The target is a PadR family transcriptional regulator from Bacillota, possibly just one domain of it: MDQEMMKGSIDLILLSLIAQRDAYGYEIIKVLKELSNDTYEMSEGTLYAALKRLEKKGWVESYWQGTEGGRRKYYRLTDEGGVALENKQENWEWMNALVRKSSEGLT

The starting binder is a nanobody, numbered sequentially along its chain: QVQLQESGGGLVQPGGSLRLSCAASGSVENIMRMGWYRQPPGKQREWVATINSDGNLYYADSVKGRFAISRDNAKNTVYLQMNDLKPEDTAVYYCNARKGSKGSWGQGTQVTVSS

All structures here are computed, so every effect on binding is a prediction, not a measurement.

## Candidate 1: position 58

With tyrosine 58 changed to aspartate in the binder's CDR2, predicted binding suffers. A large aromatic ring gives way to a short acid, but neither version settles into a reliable pose, so no contact can be blamed. The starting design remains the template, the best design so far and the base for the next substitution.

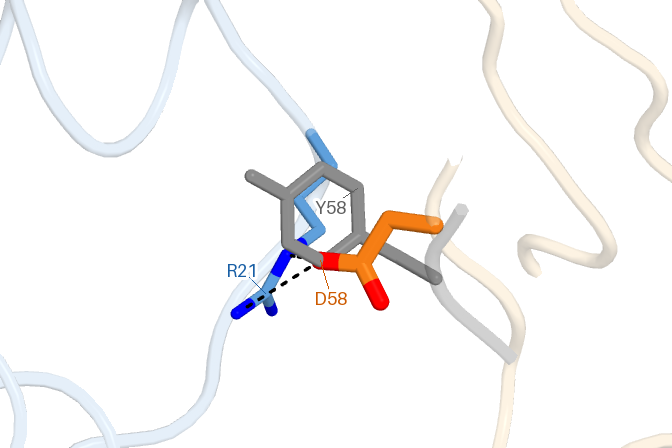
Tyrosine 58 to aspartate near target Arg21, with the old side chain gray, the new one orange and target residues blue. These views use one predicted model apiece and draw its polar contacts as dashes; some don't hold up in repeat predictions, and the text doesn't count them.

## Candidate 2: positions 33 and 98

The variant combining arginine 33 to lysine in CDR1 and arginine 98 to phenylalanine in CDR3 is predicted to bind less strongly than the template. The first substitution keeps a positive charge and the second removes one. Their effects cannot be separated, and the pose stays uncertain.

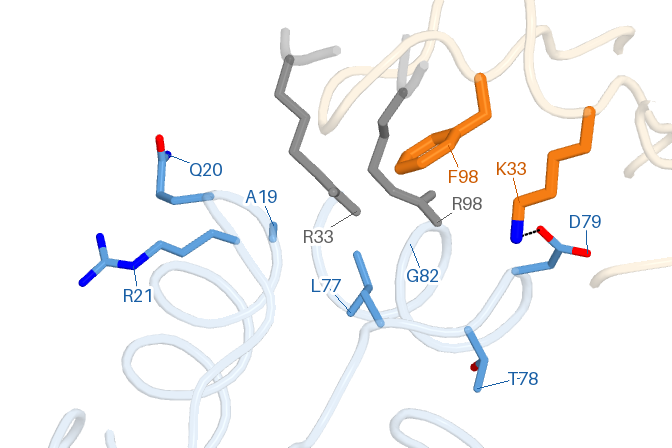
Arginine 33 to lysine and arginine 98 to phenylalanine, with target Ala19, Gln20, Leu77 and Asp79.

## Candidate 3: position 101

After serine 101 to leucine in CDR3, modelled binding deteriorates. Leucine adds hydrophobic bulk in place of a small hydroxyl, but there is no dependable pose to show why that hurts.

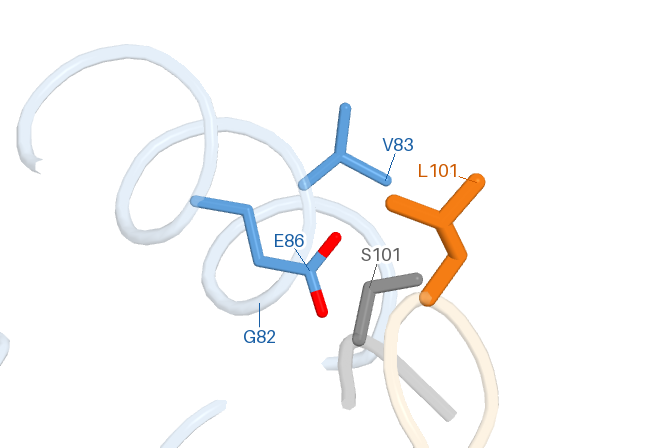
Serine 101 to leucine, with target Gly82, Val83 and Glu86.

## Candidate 4: position 98

For arginine 98 to asparagine, predicted binding suffers. This CDR3 side chain becomes shorter and neutral. Its charge or reach may matter, although neither model places the binder convincingly.

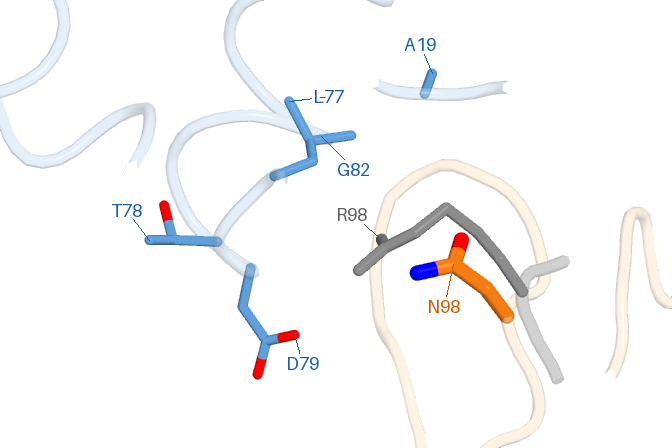
Arginine 98 to asparagine, with target Leu77, Thr78 and Asp79.

## Candidate 5: positions 33 and 58

Pairing arginine 33 to glutamine with tyrosine 58 to glutamate gives a variant expected to bind more weakly than the template. Both substitutions make the binder more negative, but with the pose unresolved, neither can be singled out.

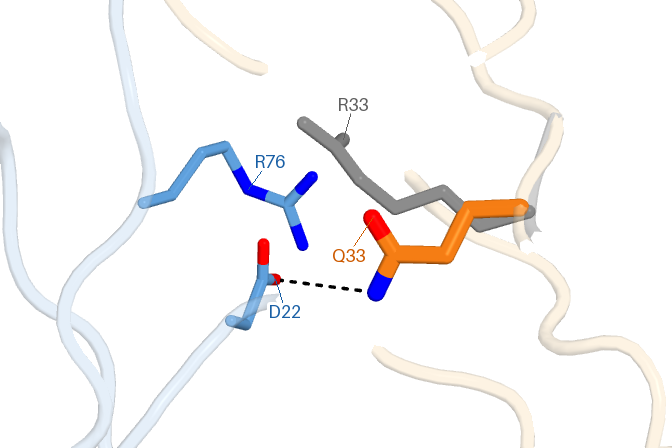
Arginine 33 to glutamine near target Asp22 and Arg76, with the old binder laid onto the new pose.

## Candidate 6: position 103

Computed binding declines after glycine 103 to aspartate. CDR3 gains a charge and loses some backbone freedom, and there are no trustworthy contacts to say which matters.

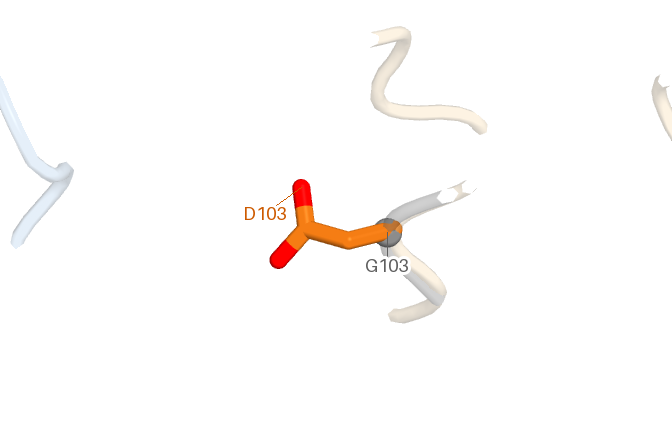
Glycine 103 to aspartate, with the old binder laid onto the new pose and no target residue close enough to draw.

## Candidate 7: positions 58 and 100

With tyrosine 58 to arginine and glycine 100 to isoleucine, predicted binding suffers. A positive charge enters CDR2 and a branched hydrophobic group enters CDR3, but the pose remains too uncertain to explain the result. The starting design is still the template.

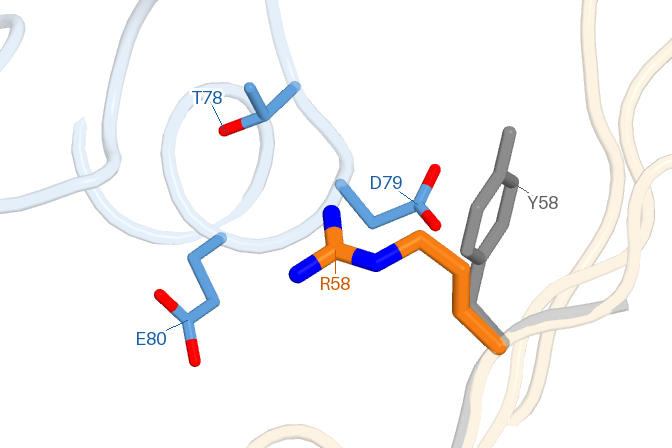
Tyrosine 58 to arginine near target Thr78, Asp79 and Glu80, with the old binder laid onto the new pose.

## Candidate 8: positions 56 and 103

The variant carrying asparagine 56 to arginine and glycine 103 to alanine is predicted to bind more strongly than the template. A credible pose now emerges, in which the backbone of binder Ala103 hydrogen bonds to Asp79 in a target helix. Arg56, in CDR2, has no lasting contact with the target.

Glycine has the same backbone groups, so alanine might help by steadying the loop in a suitable shape. Neither substitution is tested alone, however, so the credit belongs to the pair. Both enter the template.

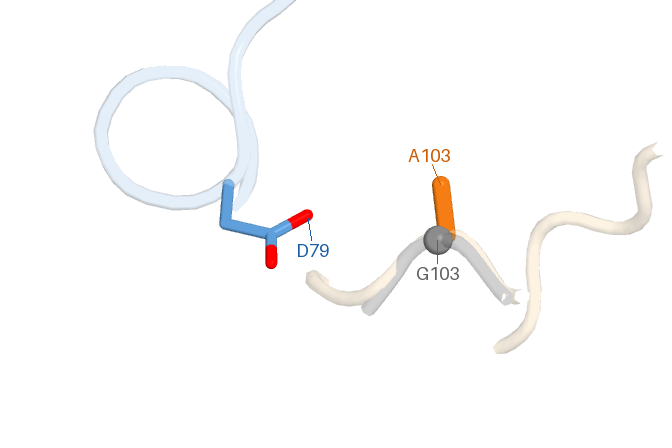
Glycine 103 to alanine, with target Asp79.

## Candidate 9: position 101

Following serine 101 to arginine, modelled binding weakens. The serine rests against target Gly82 and Val83 and makes a backbone hydrogen bond to Glu86. Arginine packs against all of these and forms a salt bridge with Glu86, but the backbone bond disappears.

A salt bridge from a long, flexible side chain may not repay that loss. Together with the leucine result, this hints that a small residue suits the position, and Ser101 stays.

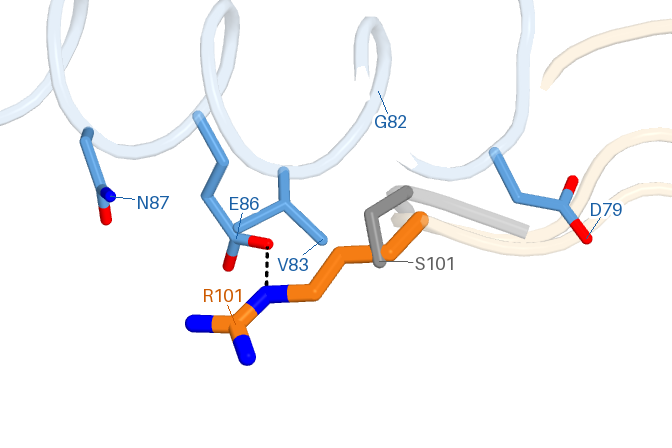
Serine 101 to arginine, with target Gly82, Val83 and Glu86.

## Candidate 10: position 58

For tyrosine 58 to asparagine, predicted binding suffers badly. In the template, the tyrosine hydrogen bonds to target Gln20 and lies against Arg21, where a helix gives way to a loop. With asparagine, the binder has no reliable pose. An amide can hydrogen bond too, but this one probably lacks the reach and broad surface of the ring.

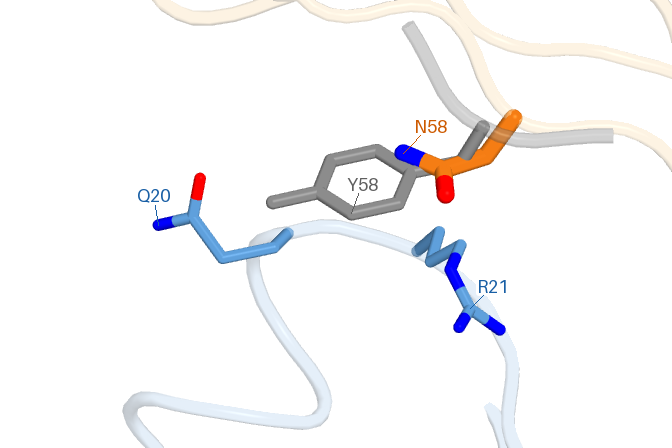
Tyrosine 58 to asparagine, with target Gln20 and Arg21.

## Candidate 11: position 52

The asparagine 52 to lysine variant is expected to bind far less strongly than the template. Asn52, in the binder's CDR2, also hydrogen bonds to target Gln20, and the pose becomes uncertain without it. A compact amide can both donate and accept hydrogen bonds, whereas lysine only donates and may be too long for the site.

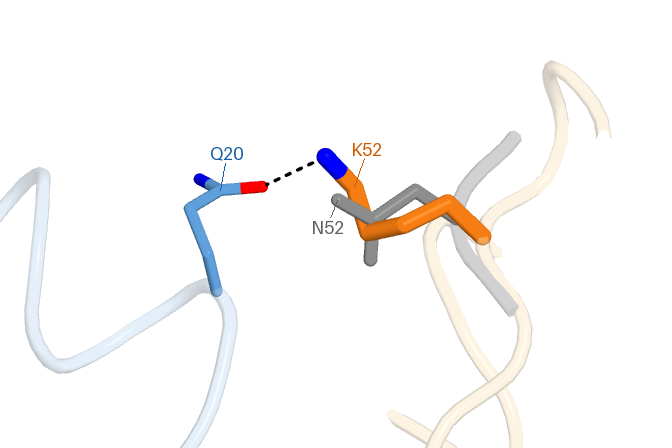
Asparagine 52 to lysine, with target Gln20.

## Candidate 12: position 100

After glycine 100 to phenylalanine in CDR3, computed binding improves. Glycine only grazes target Glu86, while the new ring lies against Gly82, Leu85, Glu86 and Gln89 along one face of a helix. Gly82 has no side chain, which plausibly leaves room for the ring to reach the hydrophobic Leu85.

Elsewhere, binder Tyr58 gains packing against target Gln20, while binder Met32 loses its packing on Ala19 and Ser101 loses its packing on Gly82 and Val83. The ring appears to be worth the trade, and Phe100 joins the template.

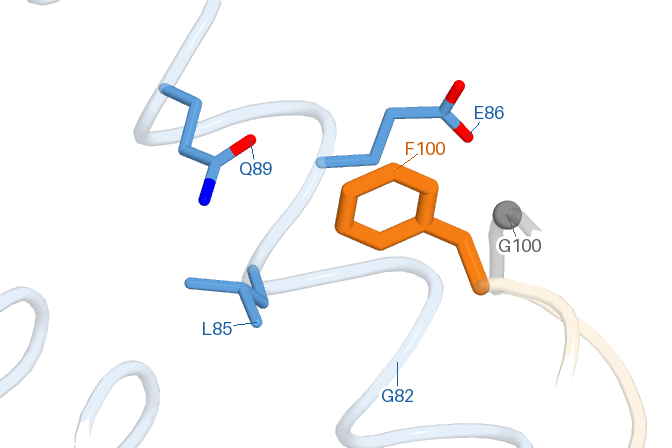
Glycine 100 to phenylalanine, with target Gly82, Leu85, Glu86 and Gln89.

## Candidate 13: position 103

With alanine 103 changed to threonine, predicted binding falls sharply. The template's backbone hydrogen bond to target Asp79 can no longer be placed, since the whole pose turns unreliable. Threonine branches close to the backbone and may crowd or reshape the loop. The earlier aspartate result also fits a position with little room to spare.

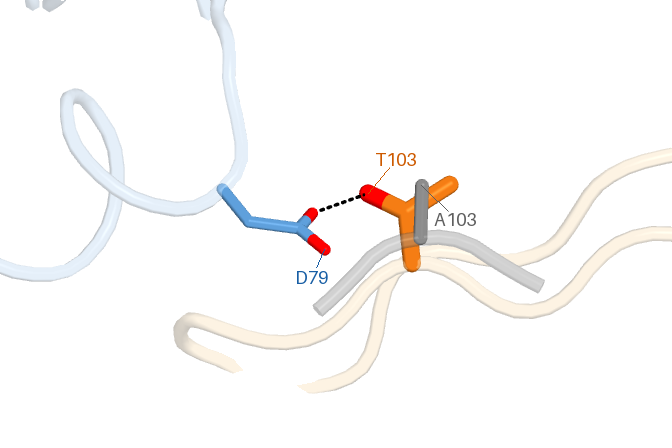
Alanine 103 to threonine, with target Asp79.

## Candidate 14: position 100

The phenylalanine 100 to tyrosine variant is predicted to bind about as strongly as the template. The ring still meets target Leu85, Glu86 and Gln89, gaining a hydrogen bond to Gln89 but giving up its packing on Gly82. These effects may roughly cancel, and the template keeps phenylalanine.

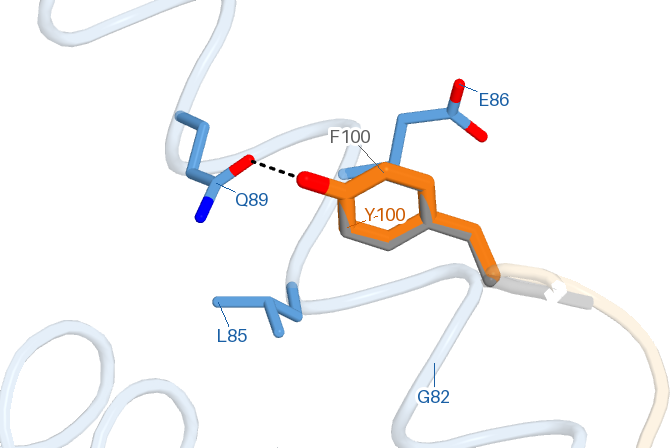
Phenylalanine 100 to tyrosine, with target Gly82, Leu85, Glu86 and Gln89.

## Candidate 15: position 98

After arginine 98 to asparagine, now on the current template, modelled binding deteriorates severely. The arginine packs against target Leu77, hydrogen bonds to its backbone and forms a salt bridge with Asp79. The asparagine variant has no dependable pose. A short, neutral side chain cannot form that salt bridge and probably cannot span these partners, which also fits its weaker predicted binding in the starting design.

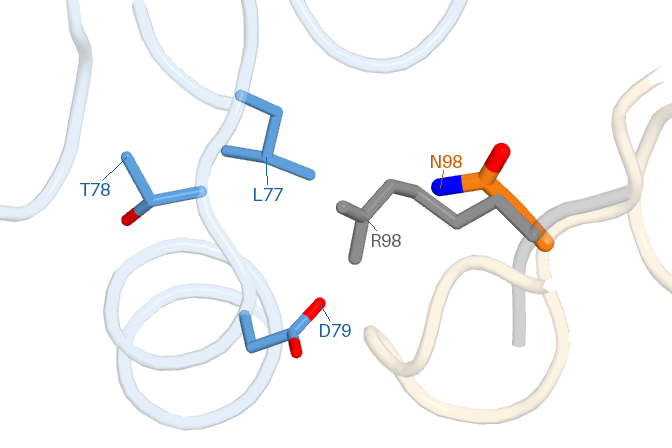
Arginine 98 to asparagine near target Leu77, Thr78 and Asp79, with the variant laid onto the earlier design's pose.

## Candidate 16: position 100

For phenylalanine 100 to asparagine, predicted binding suffers. The ring's packing along the target helix shrinks to a glancing touch on Glu86, and binder Tyr58 stops packing against Gln20.

The binder's framework picks up contacts: Glu46 with target Tyr63, Trp47 with Tyr74, and a hydrogen bond from Ser62 to Gln65. These apparently do not compensate. With glycine and asparagine both trailing phenylalanine, and tyrosine matching it, the aromatic surface looks like the useful feature.

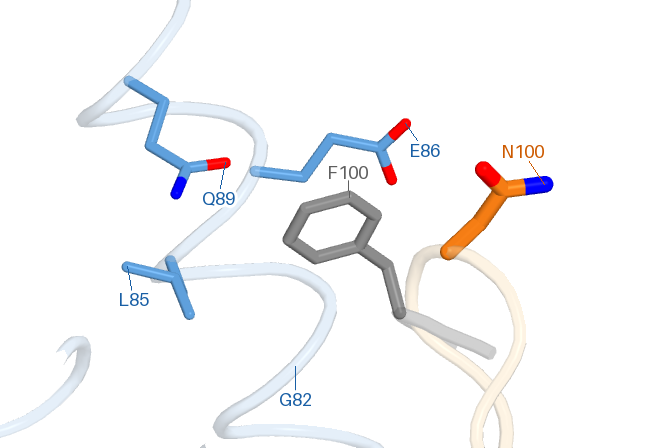
Phenylalanine 100 to asparagine, with target Gly82, Leu85, Glu86 and Gln89.

## Candidate 17: position 50

The threonine 50 to serine variant is expected to bind more strongly than the template. This CDR2 substitution keeps the hydroxyl and drops a methyl group. Both residues only brush target Gln20 and Arg21, so the contacts do not explain the gain. Ser50 is carried forward.

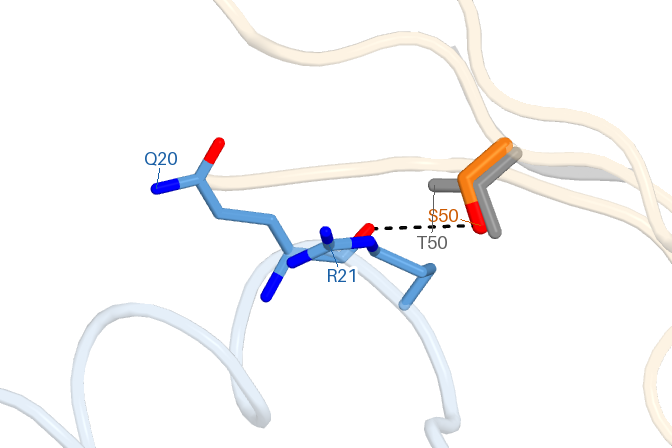
Threonine 50 to serine, with target Gln20 and Arg21.

## Candidate 18: positions 58 and 101

After tyrosine 58 to phenylalanine and serine 101 to tryptophan, computed binding drops steeply, and the pose is no longer credible. Phenylalanine lacks the hydroxyl that tyrosine can offer target Gln20. Tryptophan puts a large ring where serine only skims target Asp79 and Val83. Either could be responsible, and neither is kept.

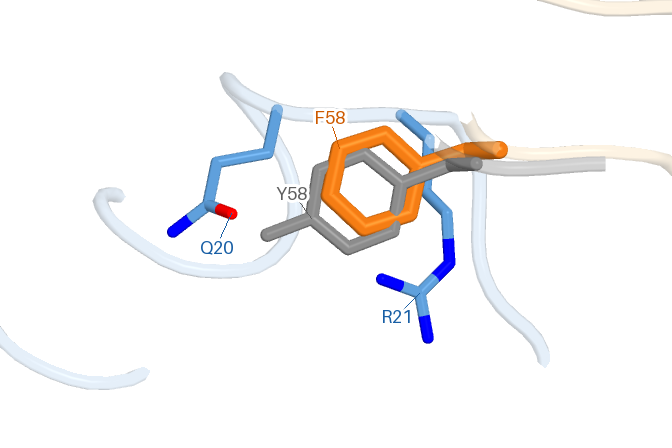
Tyrosine 58 to phenylalanine, with target Gln20 and Arg21.

## Candidate 19: position 58

With tyrosine 58 changed to leucine, predicted binding suffers. Leucine still packs against target Gln20 and Arg21, but the hydrogen bond to Gln20 is gone, and binder Asn52 loses its packing on that residue. Hydrophobic bulk seems enough to preserve a pose, which asparagine did not, while tyrosine supplies both the surface and a well-placed polar group.

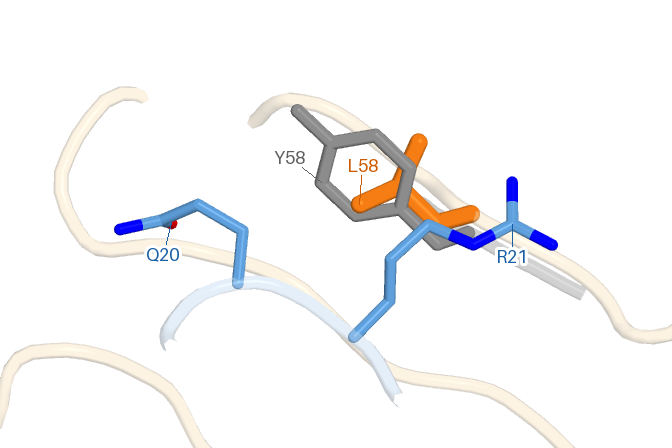
Tyrosine 58 to leucine, with target Gln20 and Arg21.

## The resulting design

Candidate 17 is the best overall. It carries threonine 50 to serine, asparagine 56 to arginine, glycine 100 to phenylalanine and glycine 103 to alanine. Its predicted binding is far better than that of the starting design, though confidence in the modelled interface is only moderate.

Its sequence is: QVQLQESGGGLVQPGGSLRLSCAASGSVENIMRMGWYRQPPGKQREWVASINSDGRLYYADSVKGRFAISRDNAKNTVYLQMNDLKPEDTAVYYCNARKFSKASWGQGTQVTVSS

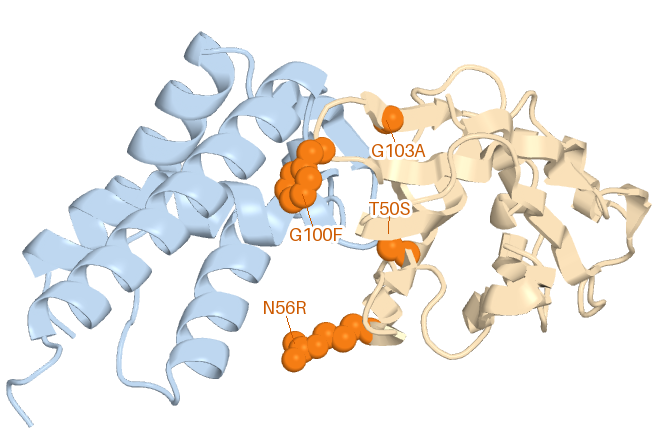
The final complex, with the target pale blue, the binder pale orange and side chains that differ from the start as orange spheres.

## What this target wants

Around target Gln20 and Arg21, the predictions favor a compact amide at binder position 52 and a tyrosine at 58 that both packs and hydrogen bonds. Serine is preferred to threonine at 50, for unclear reasons. Binder Arg33 adds a hydrogen bond to the backbone of target Ala19, though it is never varied alone.

In CDR3, they favor the length and positive charge of Arg98 against target Leu77 and Asp79, and an aromatic ring at 100 against the helix bearing Leu85, Glu86 and Gln89. Small residues fare best at 101 and 103, with the Ala103 backbone bonding to target Asp79. Alanine's benefit cannot be separated from that of Arg56.

The framework also carries part of the modelled interface, although no substitution tests it. Binder Tyr37 hydrogen bonds to target Asp22, and Trp47 packs against Arg21 and Asp22. Binder Arg45 and Trp47 make backbone hydrogen bonds to target Arg76 and Tyr63 respectively, Glu46 packs against Gln65, and Asp61 engages Tyr24 and Arg72.

The predictions argue against lysine at binder position 52, replacing Tyr58, shortening Arg98, losing the ring at 100, and adding bulk at 101 or going beyond alanine at 103. They also give no reason to prize a new salt bridge or hydrogen bond when it costs an existing contact.